# Design review: a minibinder against the bacterial UPF0250 protein THIOKS12310021

Target sequence, possibly one domain of the protein: MAESKPPSRPIPSGAPAPTPEVSEPVLVFPCRFPIKAMGLADASFEALVVEIVSRHAPRPAEADVSARLSSGGKWVSVTLTIQAESRAQLDAIYCDLTAHESVVWVL

Starting binder, 68 residues: PQRLRDLRELIKLTIEEAKKDNISEVEMGEFRLPFNSPDDMEKYFDSLSDEELMRIYEMYVLPKPLAQ

Structure prediction before any mutation:
């Protein structure tokens, strides 16, 4: 059984309970994995995301990095597609991304 | 009211990106919030009151304390 952690911060009330009928995706490594980080649209955010990911994976090619602005231009989604080599690698990337104050959340 | 508009804009972007790649989870700080589908993720956020949205804004959008 995978261990669950208690949340370290309050979550919004009314969050849906996980359904046991939804199985986790089966990842077969290595695989192409799109990492999407959300933050304020500013000139530094893409470079920040690339830097964090590069601690754990080879620096992505320009074709594997894209960005999409929100409709009002306030926010940006940076997508980095990597060749993920293991679940531990992905977990480390997501942990570092979500720990950074400039990253609001990650898909 | 500006904070709510900003947050709703971010949520819209997030849902569009989740639908593009069929992603059903969002990582918010140390918490993973799973859904059955991107459509269910959208319905969840659509169901939140202004007060609940402001709590999300204060918890996850504002900068973390300077303890880093």
């Amino acid at each position: 059984m995978a261990e669950s952690k208690p949340p370290s911060r309050p979550i919004p009330s009314g969050a849906p309970a996980p359904t046991p009928e939804v199985s986790e995706p089966v990842l077969v490594f290595p695989c192409r994995f799109p990492i999407k980080a959300m933050g304020l649209a500013d000139a530094s955010f893409e470079a920040l995301v690339v830097e964090i990911v590069s601690r754990h994976a080879p620096r992505p090619a320009e074709a594997d990095v894209s960005a999409r602005l929100s409709s009002g231009g306030k926010w940006v989604s940076v997508t980095l597609t990597i060749q993920a080599e293991s679940r531990a690698q992905l977990d480390a990337i997501y942990c570092d991304l979500t720990a950074h104050e400039s990253v609001v959340w990650v898909l | 009211p500006q904070r709510l508009r900003d947050l709703r804009e971010l949520i819209k972007l997030t849902i569009e990106e989740a639908k593009k790649d069929n992603i059903s989870e969002v990582e918010m700080g140390e918490f993973r919030l799973p859904f059955n589908s991107p459509d269910d993720m959208e319905k969840y956020f659509d169901s939140l009151s202004d007060e609940e949205l402001m709590r999300i804004y204060e918890m996850y959008v504002l900068p973390k304390p300077l303890a880093q």

The site is a sheet on the target, where hydrophobic Met38, Trp75, Val104 and Trp105 lie near basic Lys36 and Arg68. Binder helix 1 covers this face, while strand 1 pairs with the backbone of target Val106.

All structures and outcomes here are computed predictions, untested by experiment. Each mutant is built on and compared with the incumbent, the best design so far, and its swaps carry forward only if it does better.

## 1. L10R and L13Y

In binder helix 1, Leu10 lies against target Met38, Trp75, Val104 and Trp105, and Leu13 against target Arg68, Ser70 and Trp75 through Ser77. With L10R and L13Y, the binder is expected to bind far less tightly. No reliable placement emerges. Burying a charge is a likely cause, though the tyrosine may contribute.

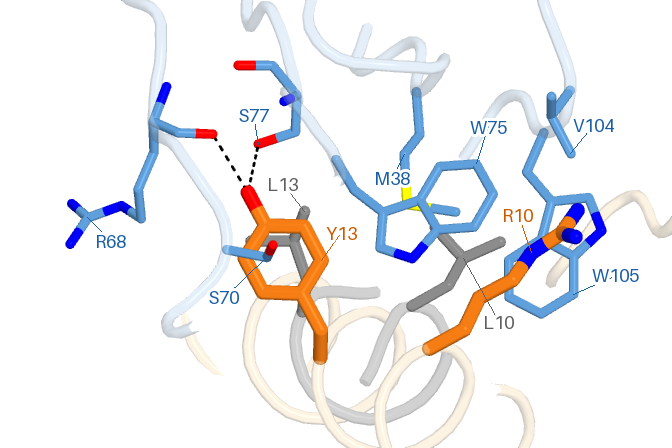
L10R and L13Y near target Met38, Trp75 and Trp105, with old side chains gray, new ones orange and target residues blue. Throughout, dashed lines are the polar contacts of just the one model drawn; a bond that most other predictions lack is treated as absent in the text.

## 2. E9K and F35M

Binder Glu9 hydrogen-bonds to target Ser70 and the loop backbone from Gly72 to Lys74; binder Phe35 grazes target Val22. The swaps are E9K and F35M, and what follows for predicted binding is severe impairment. The binder shifts, Lys9 only brushes the loop, and Met35 finds no partner. Lysine probably cannot replace a carboxylate that accepts hydrogen bonds.

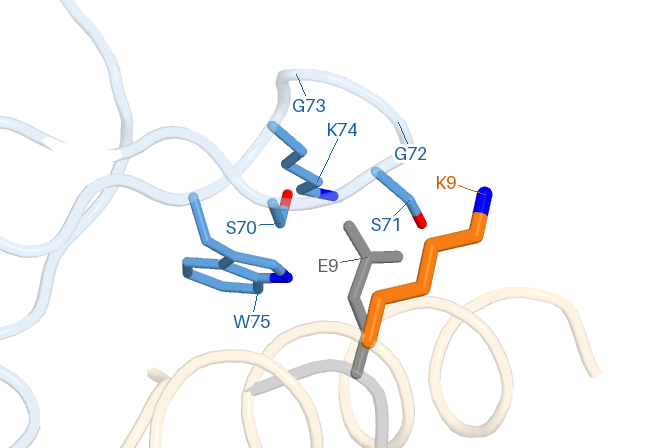
E9K beside target Ser70 through Trp75.

## 3. L10F and L13F

These swaps enlarge both binder leucines that meet target Trp75. The mutant seems, as modelled, to bind less strongly than the incumbent. Phe10 keeps the same partners and Phe13 reaches target Met38 and Leu69, but binder Glu9 loses its bond to target Gly72. The rings may crowd the helix away from that loop.

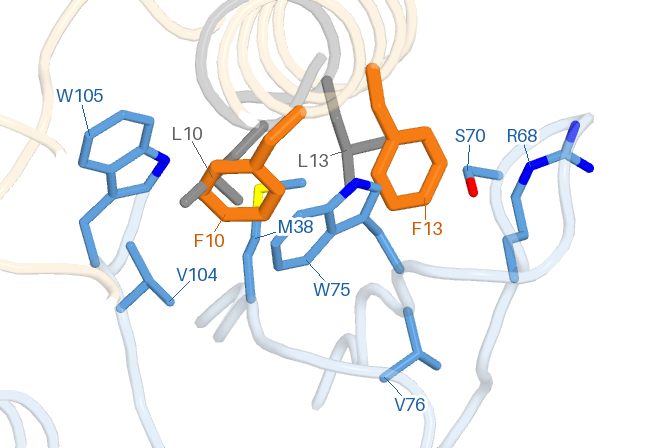
L10F and L13F among target Met38, Ser70, Trp75 and Trp105.

## 4. D6M and L13F

Binder Asp6 forms a salt bridge with target Lys74, and Leu13 rests two turns along the same helix, by target Trp75. The bottom line on D6M with L13F is poorer predicted binding. Met6 touches target Lys74 and Trp75 without the charge pair, and binder Glu16 loses its bridge to target Arg68. Phe13, shared with the previous mutant, may be too bulky.

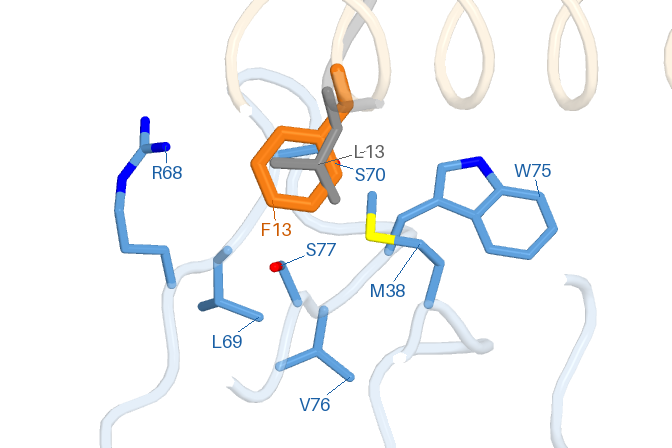
L13F with target Met38, Arg68, Leu69 and Trp75.

## 5. E17H and G29S

Binder Glu17, in helix 1, bridges target Lys36 and Arg68, while the binder's loop backbone at Gly29 bonds to target Thr98. With E17H and G29S, much weaker binding is expected. His17 hydrogen-bonds to target Ser77, but both salt bridges and the Thr98 bond disappear. A mostly neutral histidine probably suits this basic patch poorly, although either swap could be responsible.

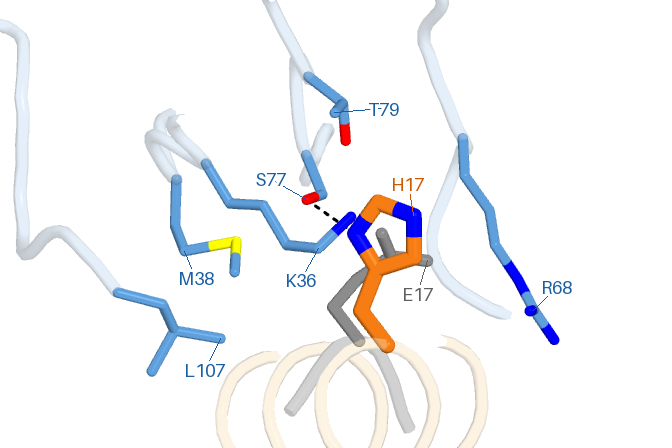
E17H near target Lys36, Arg68 and Ser77.

## 6. E9T and L10K

Binder Glu9 holds the target's Ser70 loop, and Leu10 sits among the target's tryptophans. They become threonine and lysine, and a large loss of predicted binding follows. The binder finds no dependable position, plausibly because threonine is too short for the loop and lysine brings charge into a hydrophobic patch.

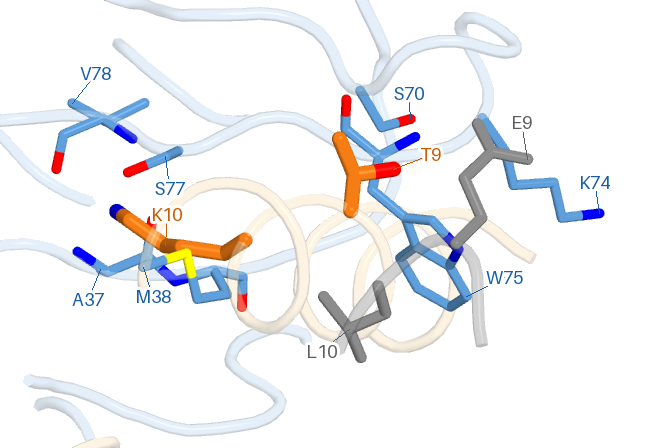
E9T and L10K, laid onto the incumbent's pose, near target Met38, Ser70 and Trp75.

## 7. T14Y and E17L

Binder Thr14 hydrogen-bonds to target Trp105, one helical turn from the Glu17 salt bridges. The modelled T14Y and E17L mutant appears to bind less strongly than the incumbent. In a shifted pose, Tyr14 reaches target Met38 but lacks the hydrogen bond, and Leu17 only skims the sheet. Added hydrophobic surface apparently fails to repay the lost polar interactions.

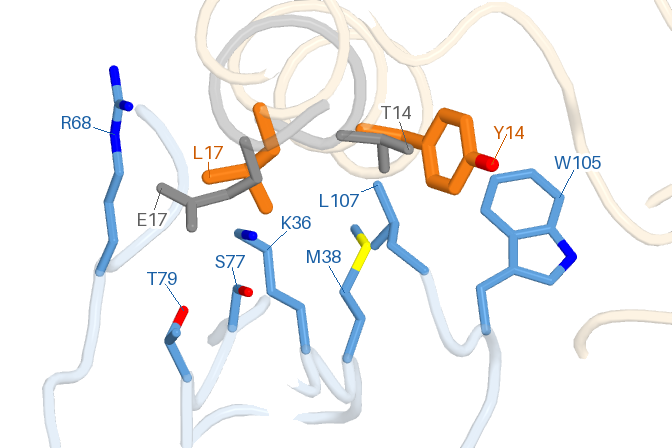
T14Y and E17L with target Lys36, Met38, Arg68 and Trp105.

## 8. A18F and R32E

Binder Ala18, in helix 1, touches target Leu107; binder Arg32, in strand 2, sits near the like charge of target Arg87. The verdict on A18F with R32E is poorer computed binding. Neither new residue holds a contact, and binder Ile11 and Thr14 leave target Trp105. The large ring may displace the helix, outweighing any relief of repulsion.

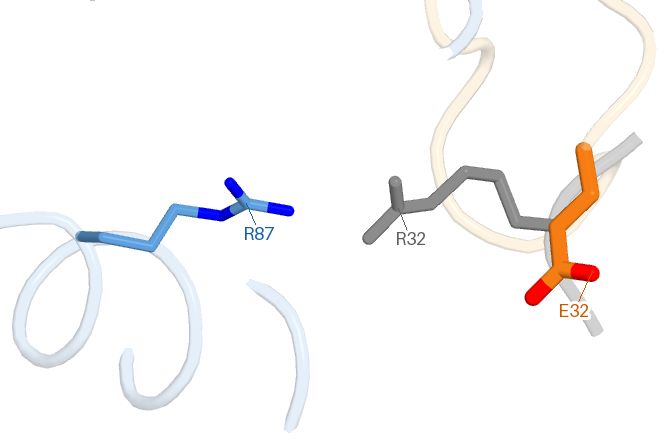
R32E and target Arg87.

## 9. E25T and E27Y

In binder strand 1, Glu25 grazes target Leu107, and Glu27 lies against target Tyr94 and Val106. With E25T and E27Y, the binder is expected to bind more tightly, and it becomes the incumbent. The pose shifts, and Tyr27 adds target Thr98 while keeping the backbone bond to Val106. The ring may cover the target helix better, or shedding negative charge may help.

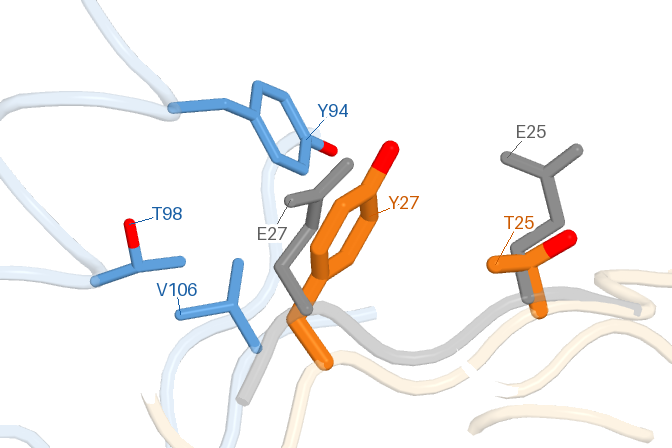
E25T and E27Y with target Tyr94, Thr98 and Val106.

## 10. E30P and F31V

Where the binder enters strand 2, Glu30 brushes target Thr98 and Phe31 meets target Pro10 and Pro12. The swaps are E30P and F31V. Predicted binding is enhanced, so both carry forward. Neither new residue contacts the target consistently, but binder Thr14 gains target Met38, and binder Tyr60 gains a backbone hydrogen bond with target Trp105. The benefit looks indirect, perhaps from a stiffer loop.

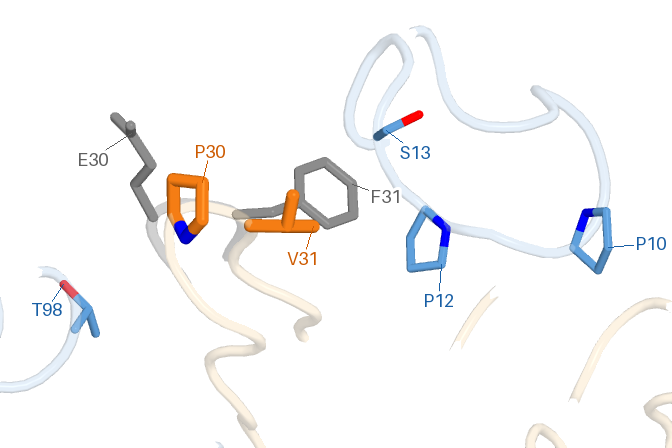
E30P and F31V near target Pro10, Pro12 and Thr98.

## 11. S24A and P65L

Neither Ser24, in a binder loop, nor Pro65, in helix 3, has a lasting target contact. The S24A and P65L mutant seems in the prediction to bind more strongly than the incumbent, and replaces it. Leu65 reaches target Leu40 and Trp75, while Ala24 stays unengaged. Leucine plausibly extends the hydrophobic interface, and removing proline may steady the helix, though neither swap is tested alone.

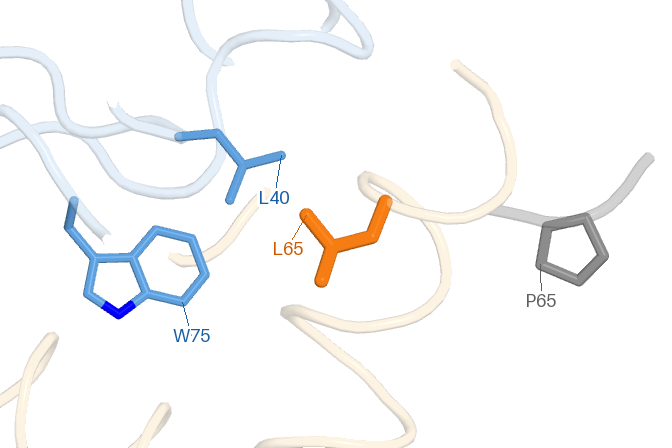
P65L by target Leu40 and Trp75, with the old binder laid onto the new pose.

## 12. D6L and E16I

Binder Asp6 and Glu16 form salt bridges with target Lys74 and Arg68, respectively. The bottom line on D6L with E16I: predicted binding is essentially unaffected. Both new side chains lean on the same partners, and Leu6 adds target Trp75. Nonpolar contact may compensate for these charge pairs.

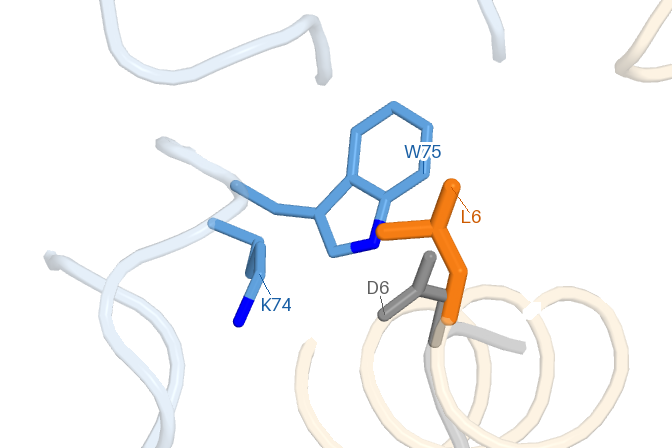
D6L beside target Lys74 and Trp75.

## 13. V26F and F45M

Binder Val26, in strand 1, touches target Trp105 and Leu107; Phe45, in helix 2, meets the same tryptophan. With V26F and F45M, the binder is expected to bind about as tightly. Phe26 keeps both partners, while Met45 falls out of contact. Gains elsewhere, including binder Met41 against target Leu107, may offset losses around Trp105.

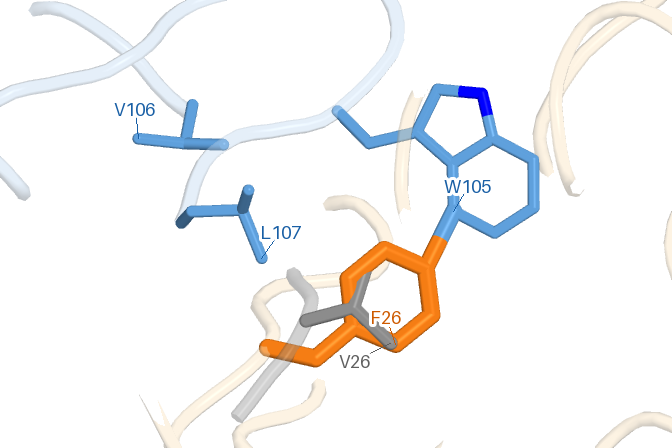
V26F with target Trp105, Val106 and Leu107.

## 14. L10E and Q68Y

Binder Leu10 contacts target Met38, Trp75 and Trp105, and the terminal Gln68 touches target Ser102. After L10E and Q68Y, predicted binding is badly impaired. Glu10 retains only Met38, Tyr68 has no stable partner, and the shifted binder loses Glu9's bond to target Ser70. Charge at position 10 is again the likeliest cause.

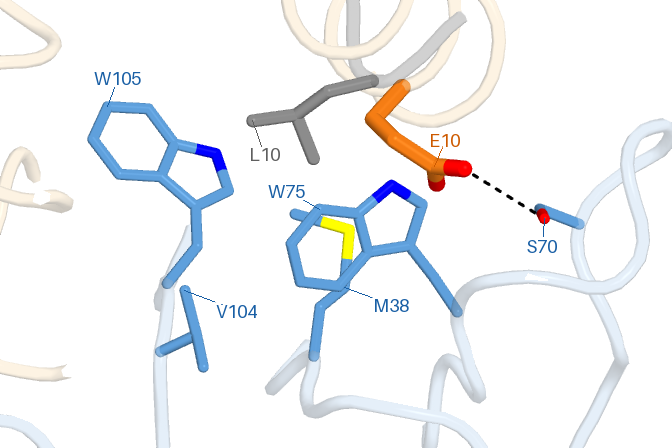
L10E near target Met38, Trp75 and Trp105.

## 15. F35R and Y60F

Binder Phe35, in a loop, skims target Val22; Tyr60, in helix 3, touches target Pro10 and bonds with Trp105. The modelled F35R and Y60F mutant appears to bind about as strongly as the incumbent. Arg35 stays free, and Phe60 moves to target Ile11 and loses the hydrogen bond, suggesting that this bond is dispensable.

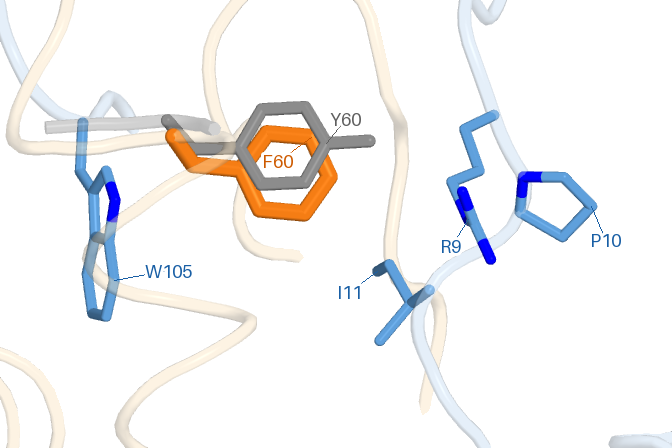
Y60F with target Pro10, Ile11 and Trp105.

## 16. L7A and Y27H

Binder Leu7, in helix 1, touches target Trp105, and Tyr27 covers target Tyr94, Thr98 and Val106. The verdict on L7A with Y27H is little change in predicted binding. Ala7 loses its contact, but His27 keeps all of tyrosine's partners, so a smaller ring seems sufficient.

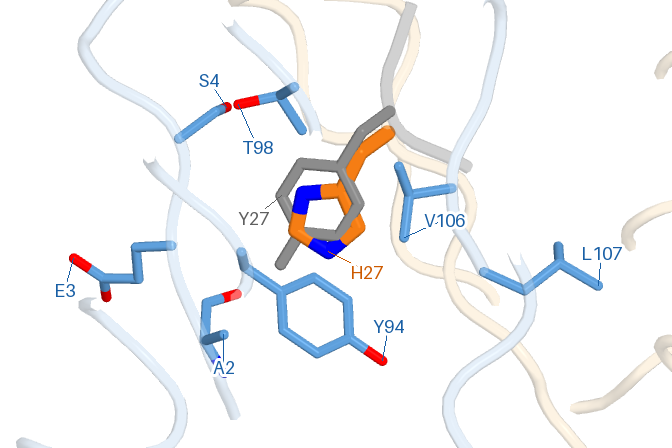
Y27H near target Tyr94, Thr98 and Val106.

## 17. T25E and Y27H

Binder Thr25 lightly contacts target Val106 and Leu107, just along the strand from Tyr27. With T25E and Y27H, binding is expected to stay about as tight. His27 again preserves the contacts, while the restored Glu25 approaches the like charge of target Glu24. That tolerance hints that position 27 mattered more in mutant 9.

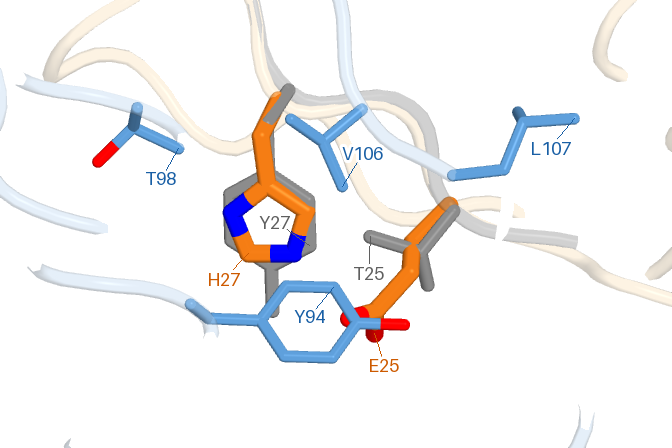
T25E and Y27H with target Tyr94, Thr98, Val106 and Leu107.

## The final design

Mutant 11 is the overall best. It carries S24A, E25T, E27Y, E30P, F31V and P65L, and is predicted to bind far better than the start, with a confidently modelled interface.

Final sequence: PQRLRDLRELIKLTIEEAKKDNIATVYMGPVRLPFNSPDDMEKYFDSLSDEELMRIYEMYVLPKLLAQ

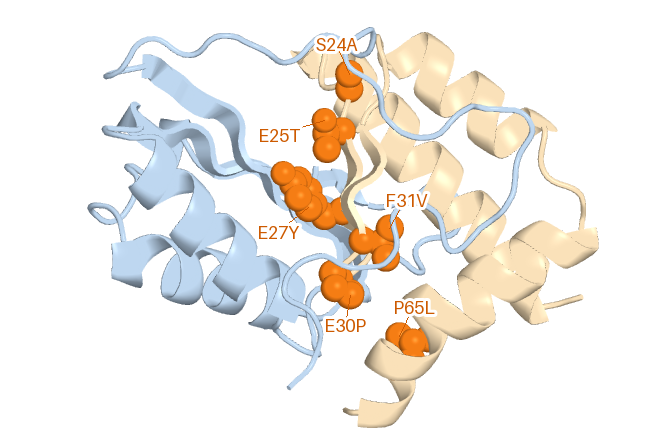
The final complex, with the target pale blue, the binder pale orange and side chains that differ from the start as orange spheres.

## What this target wants

The predictions favor a helix with leucines at binder positions 10 and 13, facing target Trp75 and its neighbors. Around them they favor Glu9 for the target's Ser70 loop, Glu17 for target Lys36 and Arg68, and small residues at 14 and 18. Beyond that helix, they favor a ring at 27 on a strand paired with target Val106, Pro30 with Val31, and a leucine at 65 reaching target Leu40 and Trp75. Binder positions 6, 7, 16, 25, 26, 35, 45 and 60 look more forgiving.

The clearest thing to avoid is a charge of either sign at position 10. The predictions also disfavor aromatic bulk at 10, 13, 14 or 18, and losing the glutamate at 9 or 17. Because every mutant pairs two swaps, these preferences for single positions remain inferences.